Mutations in a nanobody designed against a LytTR family transcriptional regulator

The starting design was a 113-residue nanobody modelled with its CDR2 and CDR3 against a LytTR family transcriptional regulator from Myxococcota, possibly a single domain of that protein. All structures and effects on binding were computed, not measured, and may be mistaken. Residues are numbered sequentially along each chain, without an antibody numbering scheme.

Target sequence: MVQGDAQIHPAIDRIAIRDGARTVLVLLSDIDWIEAADYYVQLHVGARSYLHREPLRDLEARLDPQRFVRIHRSAIVALDRVVELRPSAHGDHCVRLRDGTELRLSRARRDRLRGLLATQASGGATS

Starting nanobody: QVQLQESGGGLVQPGGSLRLSCAASGTIIRLDAMGWYRQAPGKERELVASIFRGGKIIYAESVEGRFTISRDNVKNTLYLQMNSLKPEDTAMYYCRDFFYDSWGQGTQVTVSS

Folding the sequences together gives this model.
Amino acid sequence: MVQGDAQIHPAIDRIAIRDGARTVLVLLSDIDWIEAADYYVQLHVGARSYLHREPLRDLEARLDPQRFVRIHRSAIVALDRVVELRPSAHGDHCVRLRDGTELRLSRARRDRLRGLLATQASGGATS
Amino acid sequence: QVQLQESGGGLVQPGGSLRLSCAASGTIIRLDAMGWYRQAPGKERELVASIFRGGKIIYAESVEGRFTISRDNVKNTLYLQMNSLKPEDTAMYYCRDFFYDSWGQGTQVTVSS
């Protein structure tokens, strides 16, 4: 029997976005990737996007690092949207998402992304 | 991977108008998150206007109602229409692509009193 509960802070599952006079709730599961844009982030959700005032670093700290990973100083991707990781010219790598989006992968972040993708693929494989 | 080149600056009288252009070139060109910044002598660089995917636009309070940002995705060009210009608008104006963190070299706008 596990005694005590060290996790009493549920991870966020949505982001509230001010959109004019209304508030739009964006589910994290719907987000393909997140782009830094000065004091804002742009949340990419299929053909739509939402502008959210929060620095990328602060938003990153609130996300589940097993589901969302920083691949570039300006980009966080949802791991389950990644369909290809390939080398590019000049020794860098690129990440391709399900919707065809291609994003630069910084060298410092390559090994972590590869490890997370391997874990994601293995997590369901035995069933 | 994106090169940006501004043009359209110059000397203008107070109350006049200018239209700045920012031509984007390179391998992968997206006008999904871009902005105009300016830097006056002795001051910090400041955001003037930005445009995002889906056409959402943000203006600095000091230019709202006088400046209009727009883009042409066919020509890969970002624009800043500046009307009712004031001496305090005098600055070097820069185009920025937020994703690549790329800047143009700037175009000078001088509004003489």

In CDR2, Phe52 lay against target Ala37, Gln42 and Leu51, Lys56 against target Leu51, and Ile58 against target Tyr40 and Leu51. In CDR3, Phe98 covered target Ala37 and Asp38, Phe99 met target Trp33, Glu35, Ala75 and Leu103, and Asp101 formed a salt bridge with target Arg73. Framework Tyr37 hydrogen-bonded to target Asp38. This design served as the current lead, and all mutations were in the nanobody.

The first design combined p.Asp32His in CDR1 with p.Phe52Leu in CDR2, and predicted affinity decreased sharply. No reliable binding pose emerged. Asp32 had made no consistent contact, whereas Phe52 had bridged target Ala37, Gln42 and Leu51. Loss of the ring was a plausible cause, but the pair did not isolate it.

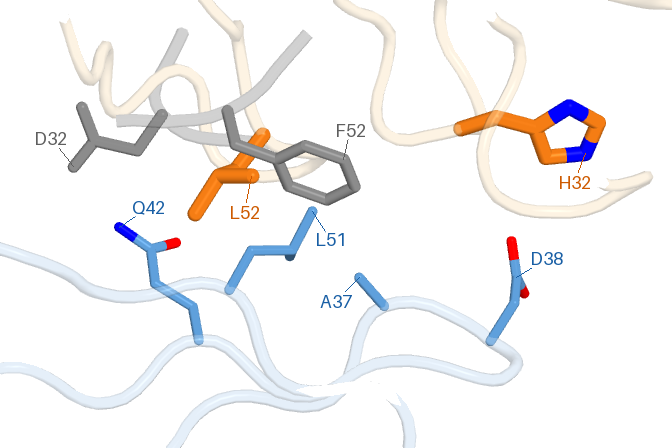
Mutations p.Phe52Leu and p.Asp32His near target Ala37, Asp38, Gln42 and Leu51, with old side chains gray, new ones orange and target residues blue. These views use one predicted model apiece and draw its polar contacts as dashes; the text goes by what most predictions agree on, which may be fewer bonds.

The CDR2 mutation p.Arg53Glu caused a large decrease in predicted affinity. Arg53 had only grazed target Gln42 and His44, and the variant could not be placed with confidence. Charge reversal may have mattered, although such light contacts did not explain the loss.

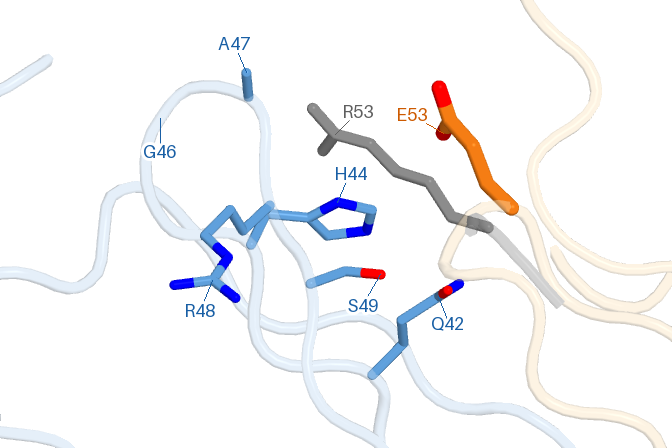
Mutation p.Arg53Glu, overlaid on the earlier pose, near target Gln42, His44 and Arg48.

With p.Phe98Leu in CDR3, predicted affinity decreased steeply and the pose became uncertain. Leucine kept the hydrophobic character, which suggested that covering target Ala37 and Asp38 required the breadth of a flat ring.

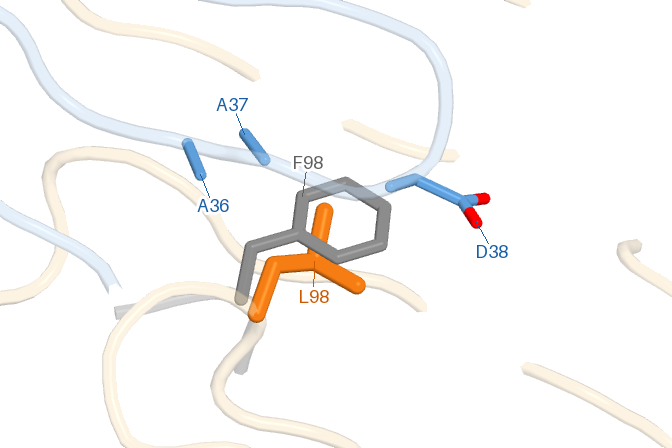
Mutation p.Phe98Leu beside target Ala36, Ala37 and Asp38.

Pairing p.Ile28Met in CDR1 with p.Ile58Ser in CDR2 greatly decreased predicted affinity, leaving no dependable pose. Ile28 had lacked a lasting contact, while Ile58 had rested on target Tyr40 and Leu51. Small, polar serine probably suited that nonpolar patch poorly, though the methionine may have contributed.

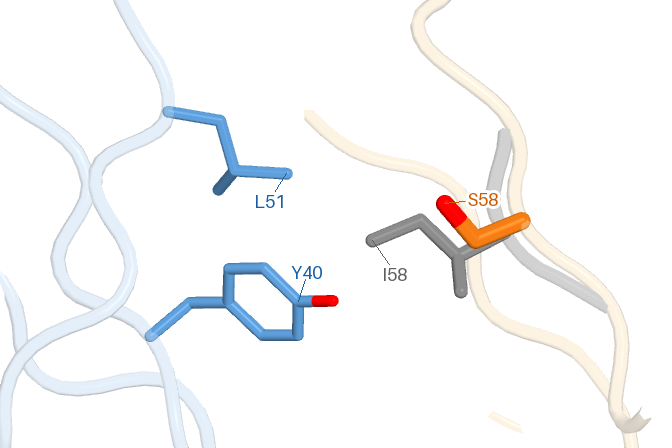
Mutation p.Ile58Ser, overlaid on the earlier pose, beside target Tyr40 and Leu51.

A design carrying p.Phe52Asp and p.Phe98Leu also showed a large decrease in predicted affinity. Both rings flanking target Ala37 were gone, and no convincing complex formed. Because p.Phe98Leu had been very costly alone, the effect of the aspartate could not be judged.

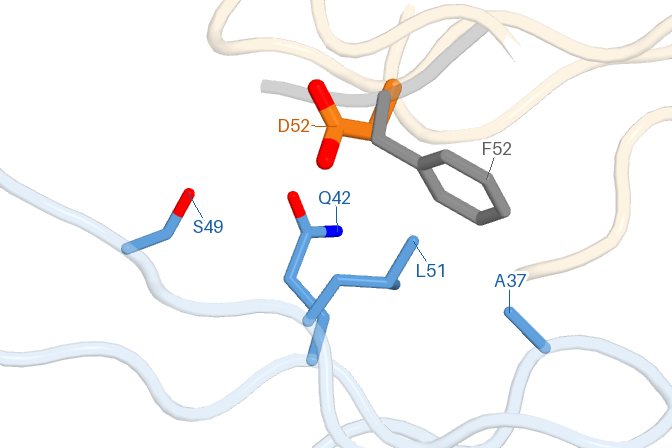
Mutation p.Phe52Asp, overlaid on the earlier pose, near target Ala37, Gln42 and Leu51.

For p.Arg30Asn in CDR1, predicted affinity decreased, though less severely. Arg30 had brushed target Thr101 and Glu102, and the variant's pose was unresolved. Shorter, neutral asparagine may have forfeited a weak attraction to the glutamate.

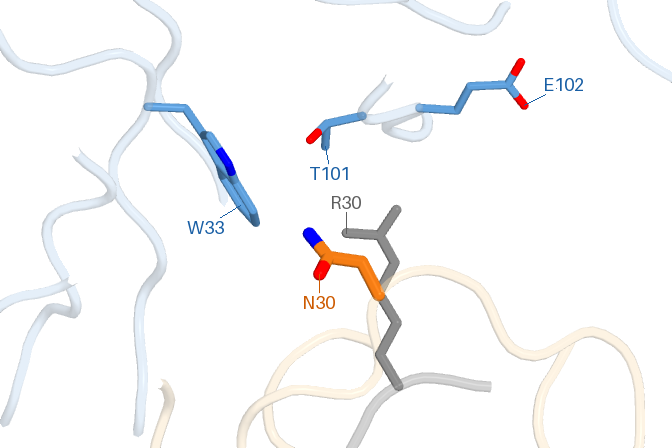
Mutation p.Arg30Asn, overlaid on the earlier pose, near target Trp33, Thr101 and Glu102.

Introducing p.Phe52Val decreased predicted affinity by a wide margin, again without a credible pose. Valine was presumably too small to span target Ala37, Gln42 and Leu51 as the ring had.

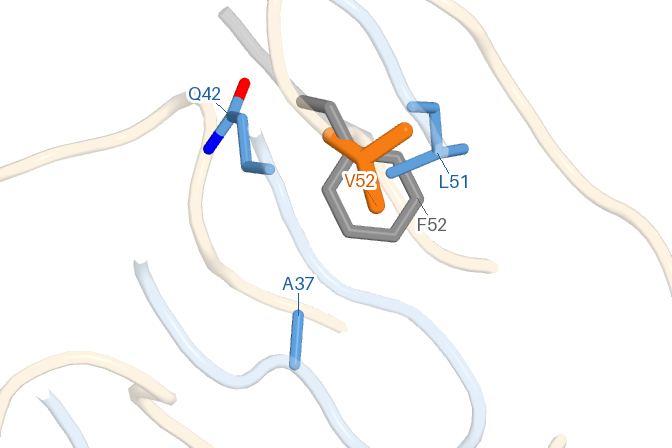
Mutation p.Phe52Val, overlaid on the earlier pose, beside target Ala37, Gln42 and Leu51.

The CDR2 mutation p.Lys56Met produced a large decrease in predicted affinity. Lys56 had leaned on target Leu51, and the variant had no well-defined position on the target. Methionine could in principle make a similar nonpolar contact, so the cause was unclear.

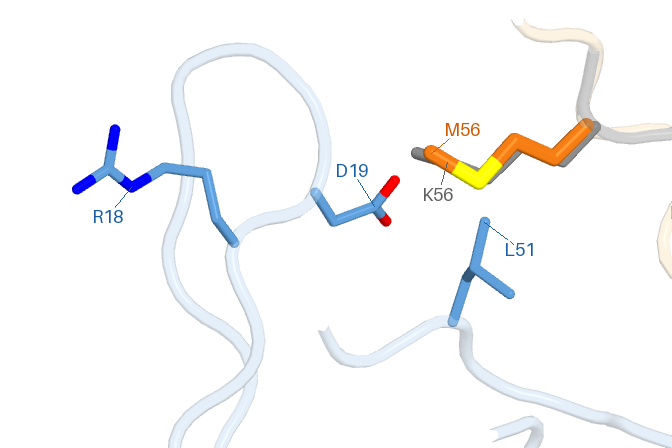
Mutation p.Lys56Met, overlaid on the earlier pose, near target Arg18, Asp19 and Leu51.

Together, p.Gly54Ser and p.Lys56Leu in CDR2 increased predicted affinity, and this design became the current lead. Gly54 had made no regular contact, but Ser54 hydrogen-bonded to target Gln42. Leu56 retained the contact with target Leu51 and also reached Gln42. Elsewhere, nanobody Arg53 gained a hydrogen bond to the backbone of target Glu102, and Phe99 moved from target Trp33 and Leu103 to His72 and Arg104. A hydroxyl suits the glutamine amide and a branched hydrocarbon suits leucine, but neither mutation could be credited alone. Given the methionine result, simply removing the charge at position 56 seemed insufficient.

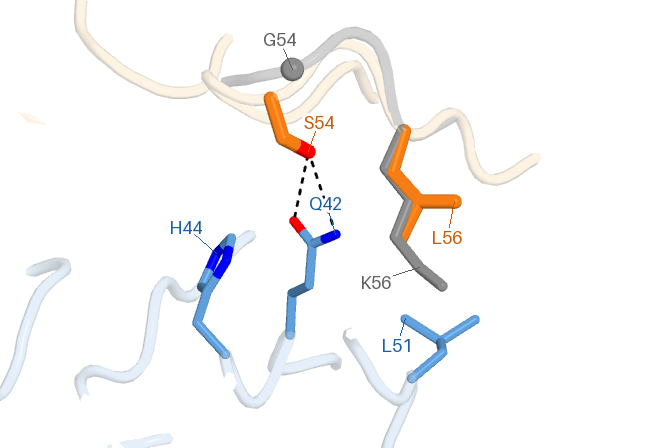
Mutations p.Lys56Leu and p.Gly54Ser near target Gln42, His44 and Leu51, with the old nanobody overlaid on the new pose.

On this background, p.Phe52Leu alone decreased predicted affinity drastically. In the current lead, Phe52 lay across target Glu35, Ala36, Ala37, Tyr40, Val41, Gln42 and Leu51, all in strands, whereas the variant lacked a trustworthy pose. Like valine, leucine apparently could not cover this broad surface.

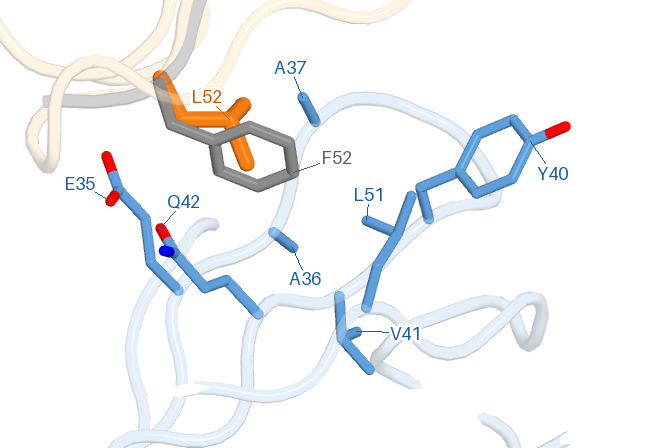
Mutation p.Phe52Leu, overlaid on the earlier pose, among target Glu35, Ala37, Tyr40, Gln42 and Leu51.

With p.Leu31Asp in CDR1, predicted affinity increased, and the mutation joined the current lead. Both leucine and aspartate made only glancing contact with target Arg104, and a hydrogen bond from the backbone of nanobody Phe98 to target Ser74 was lost. A negative charge near the arginine may have helped, although Asp31 formed no salt bridge.

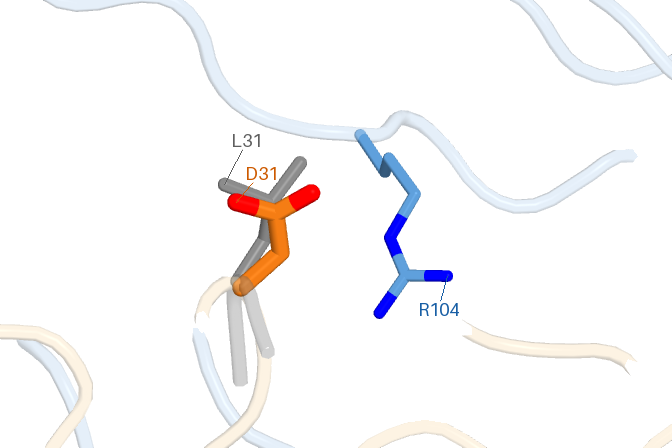
Mutation p.Leu31Asp near target Arg104.

The CDR2 mutation p.Ile57Thr increased predicted affinity and was carried forward into the current lead. Neither residue engaged the target consistently, so contacts offered no explanation. An indirect effect on neighbouring Leu56 and Ile58 was possible.

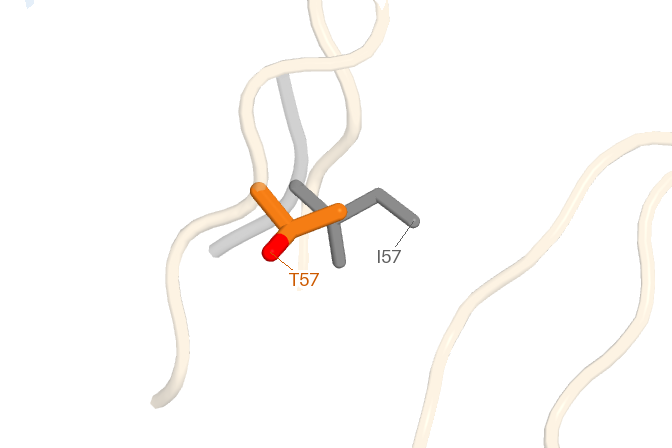
Mutation p.Ile57Thr, with no target residue close enough to be drawn.

A large decrease in predicted affinity followed p.Ser50Arg in CDR2. Ser50 had just reached target Ala37. Arginine pressed against Ala37 and Tyr40, while nanobody framework Leu47 lost its contact with target Tyr39. The long, charged side chain probably crowded the interface, outweighing its added contact.

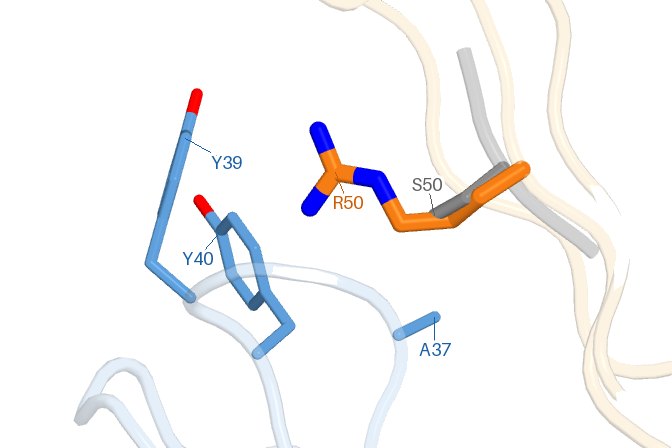
Mutation p.Ser50Arg beside target Ala37, Tyr39 and Tyr40.

Combining p.Ser50Gly with p.Phe52Ile strongly decreased predicted affinity and left the pose undetermined. The design gave up the light contact of Ser50 with target Ala37 and the extensive contacts of Phe52. This fitted the apparent need for a ring at position 52, although glycine's share was unknown.

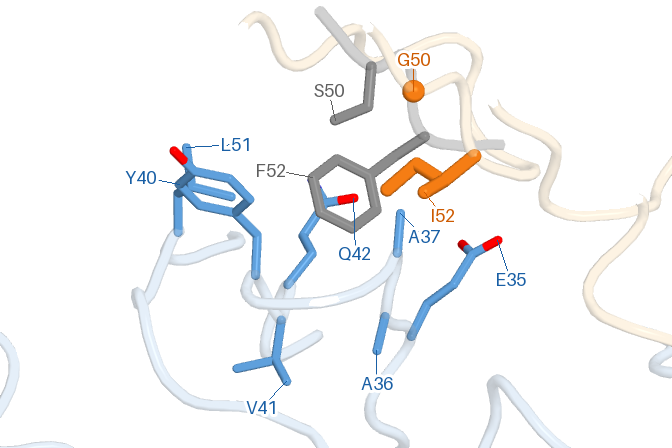
Mutations p.Phe52Ile and p.Ser50Gly near target Glu35, Ala37, Tyr40, Gln42 and Leu51.

The CDR3 pair p.Phe99Leu and p.Tyr100Trp left predicted affinity essentially unchanged and was not retained. Leu99 kept the contacts with target His72 and Arg104 but lost the backbone hydrogen bond to target Arg73. Tyr100 had skimmed Arg73 and Arg104, whereas Trp100 lay against Arg104. Either both mutations were tolerated, or the larger ring's contact with arginine offset a loss at position 99.

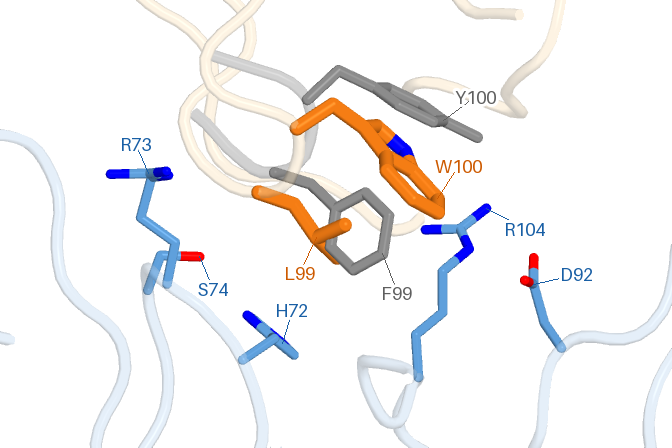
Mutations p.Phe99Leu and p.Tyr100Trp near target His72, Arg73 and Arg104.

When p.Arg53Phe accompanied p.Ile58Val, predicted affinity decreased. Phe53 kept its backbone hydrogen bond to target Glu35 and met target Trp33 and Leu103, but lost arginine's bond to the backbone of target Glu102. Val58 still touched target Tyr40 and Leu51. Nanobody Leu56 separated from target Leu51, and Phe99 lost its backbone bond to target Arg73. The new nonpolar contacts seemingly did not repay these losses, which could not be assigned to either mutation.

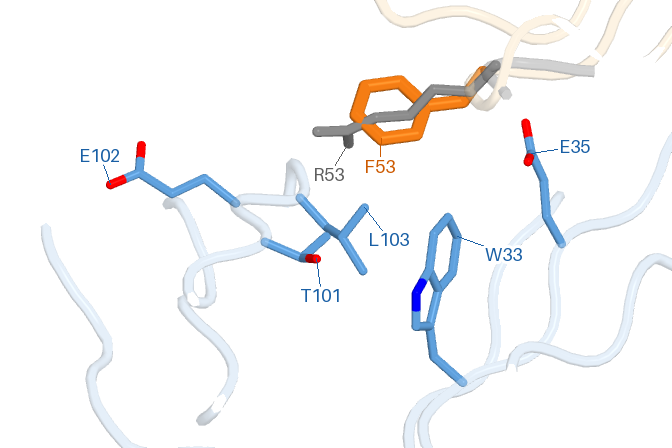
Mutation p.Arg53Phe near target Trp33, Glu35, Glu102 and Leu103.

With p.Arg53Tyr alone, predicted affinity decreased sharply. Tyrosine retained the backbone bond to target Glu35 and lay against target Trp33, but the bond to the Glu102 backbone was again absent. The glutamate, phenylalanine and tyrosine results were all consistent with a preference at position 53 for a long, positively charged hydrogen-bond donor.

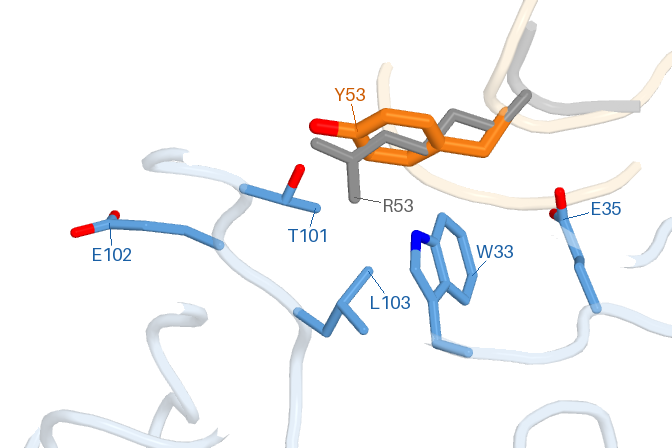
Mutation p.Arg53Tyr near target Trp33, Glu35, Glu102 and Leu103.

The best design overall carried p.Leu31Asp, p.Gly54Ser, p.Lys56Leu and p.Ile57Thr. Its predicted affinity was greatly increased over the start, and its interface was modelled with confidence. It included a salt bridge between nanobody Asp32 and target Arg104 that the starting design had lacked.

Final nanobody: QVQLQESGGGLVQPGGSLRLSCAASGTIIRDDAMGWYRQAPGKERELVASIFRSGLTIYAESVEGRFTISRDNVKNTLYLQMNSLKPEDTAMYYCRDFFYDSWGQGTQVTVSS

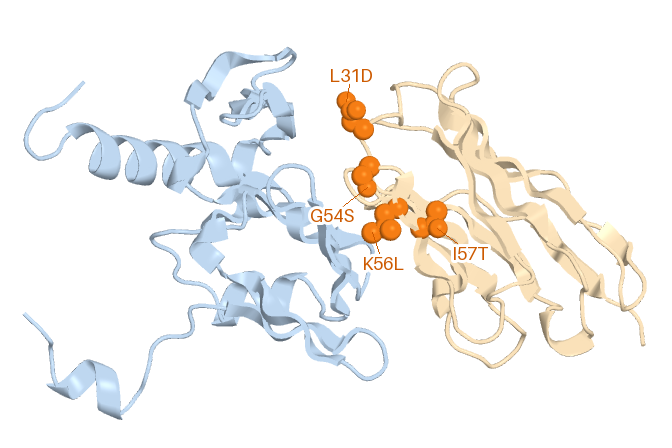
The final complex, with the target pale blue, the nanobody pale orange and the side chains that differ from the start as orange spheres.

The predictions favored a nanobody with Phe52 spread across the target strands around Ala37, Gln42 and Leu51, and Phe98 over target Ala37 and Asp38. Around these rings, they favored branched nonpolar residues at positions 56 and 58 against target Leu51, Ser54 (tested only with Leu56) bonded to target Gln42, and Arg53 reaching the backbone of target Glu102. Acidic residues suited the target's arginines, with Asp31 and Asp32 near Arg104 and Asp101 at Arg73. Framework Tyr37 and Leu47 held the target loop at Asp38 and Tyr39. Arg30 and Thr57 were preferred for less clear reasons, and positions 99 and 100 accepted another hydrophobic pair. The predictions argued against smaller aliphatic residues at 52 or 98, a long charged residue at 50, acidic or aromatic residues at 53, and methionine at 56.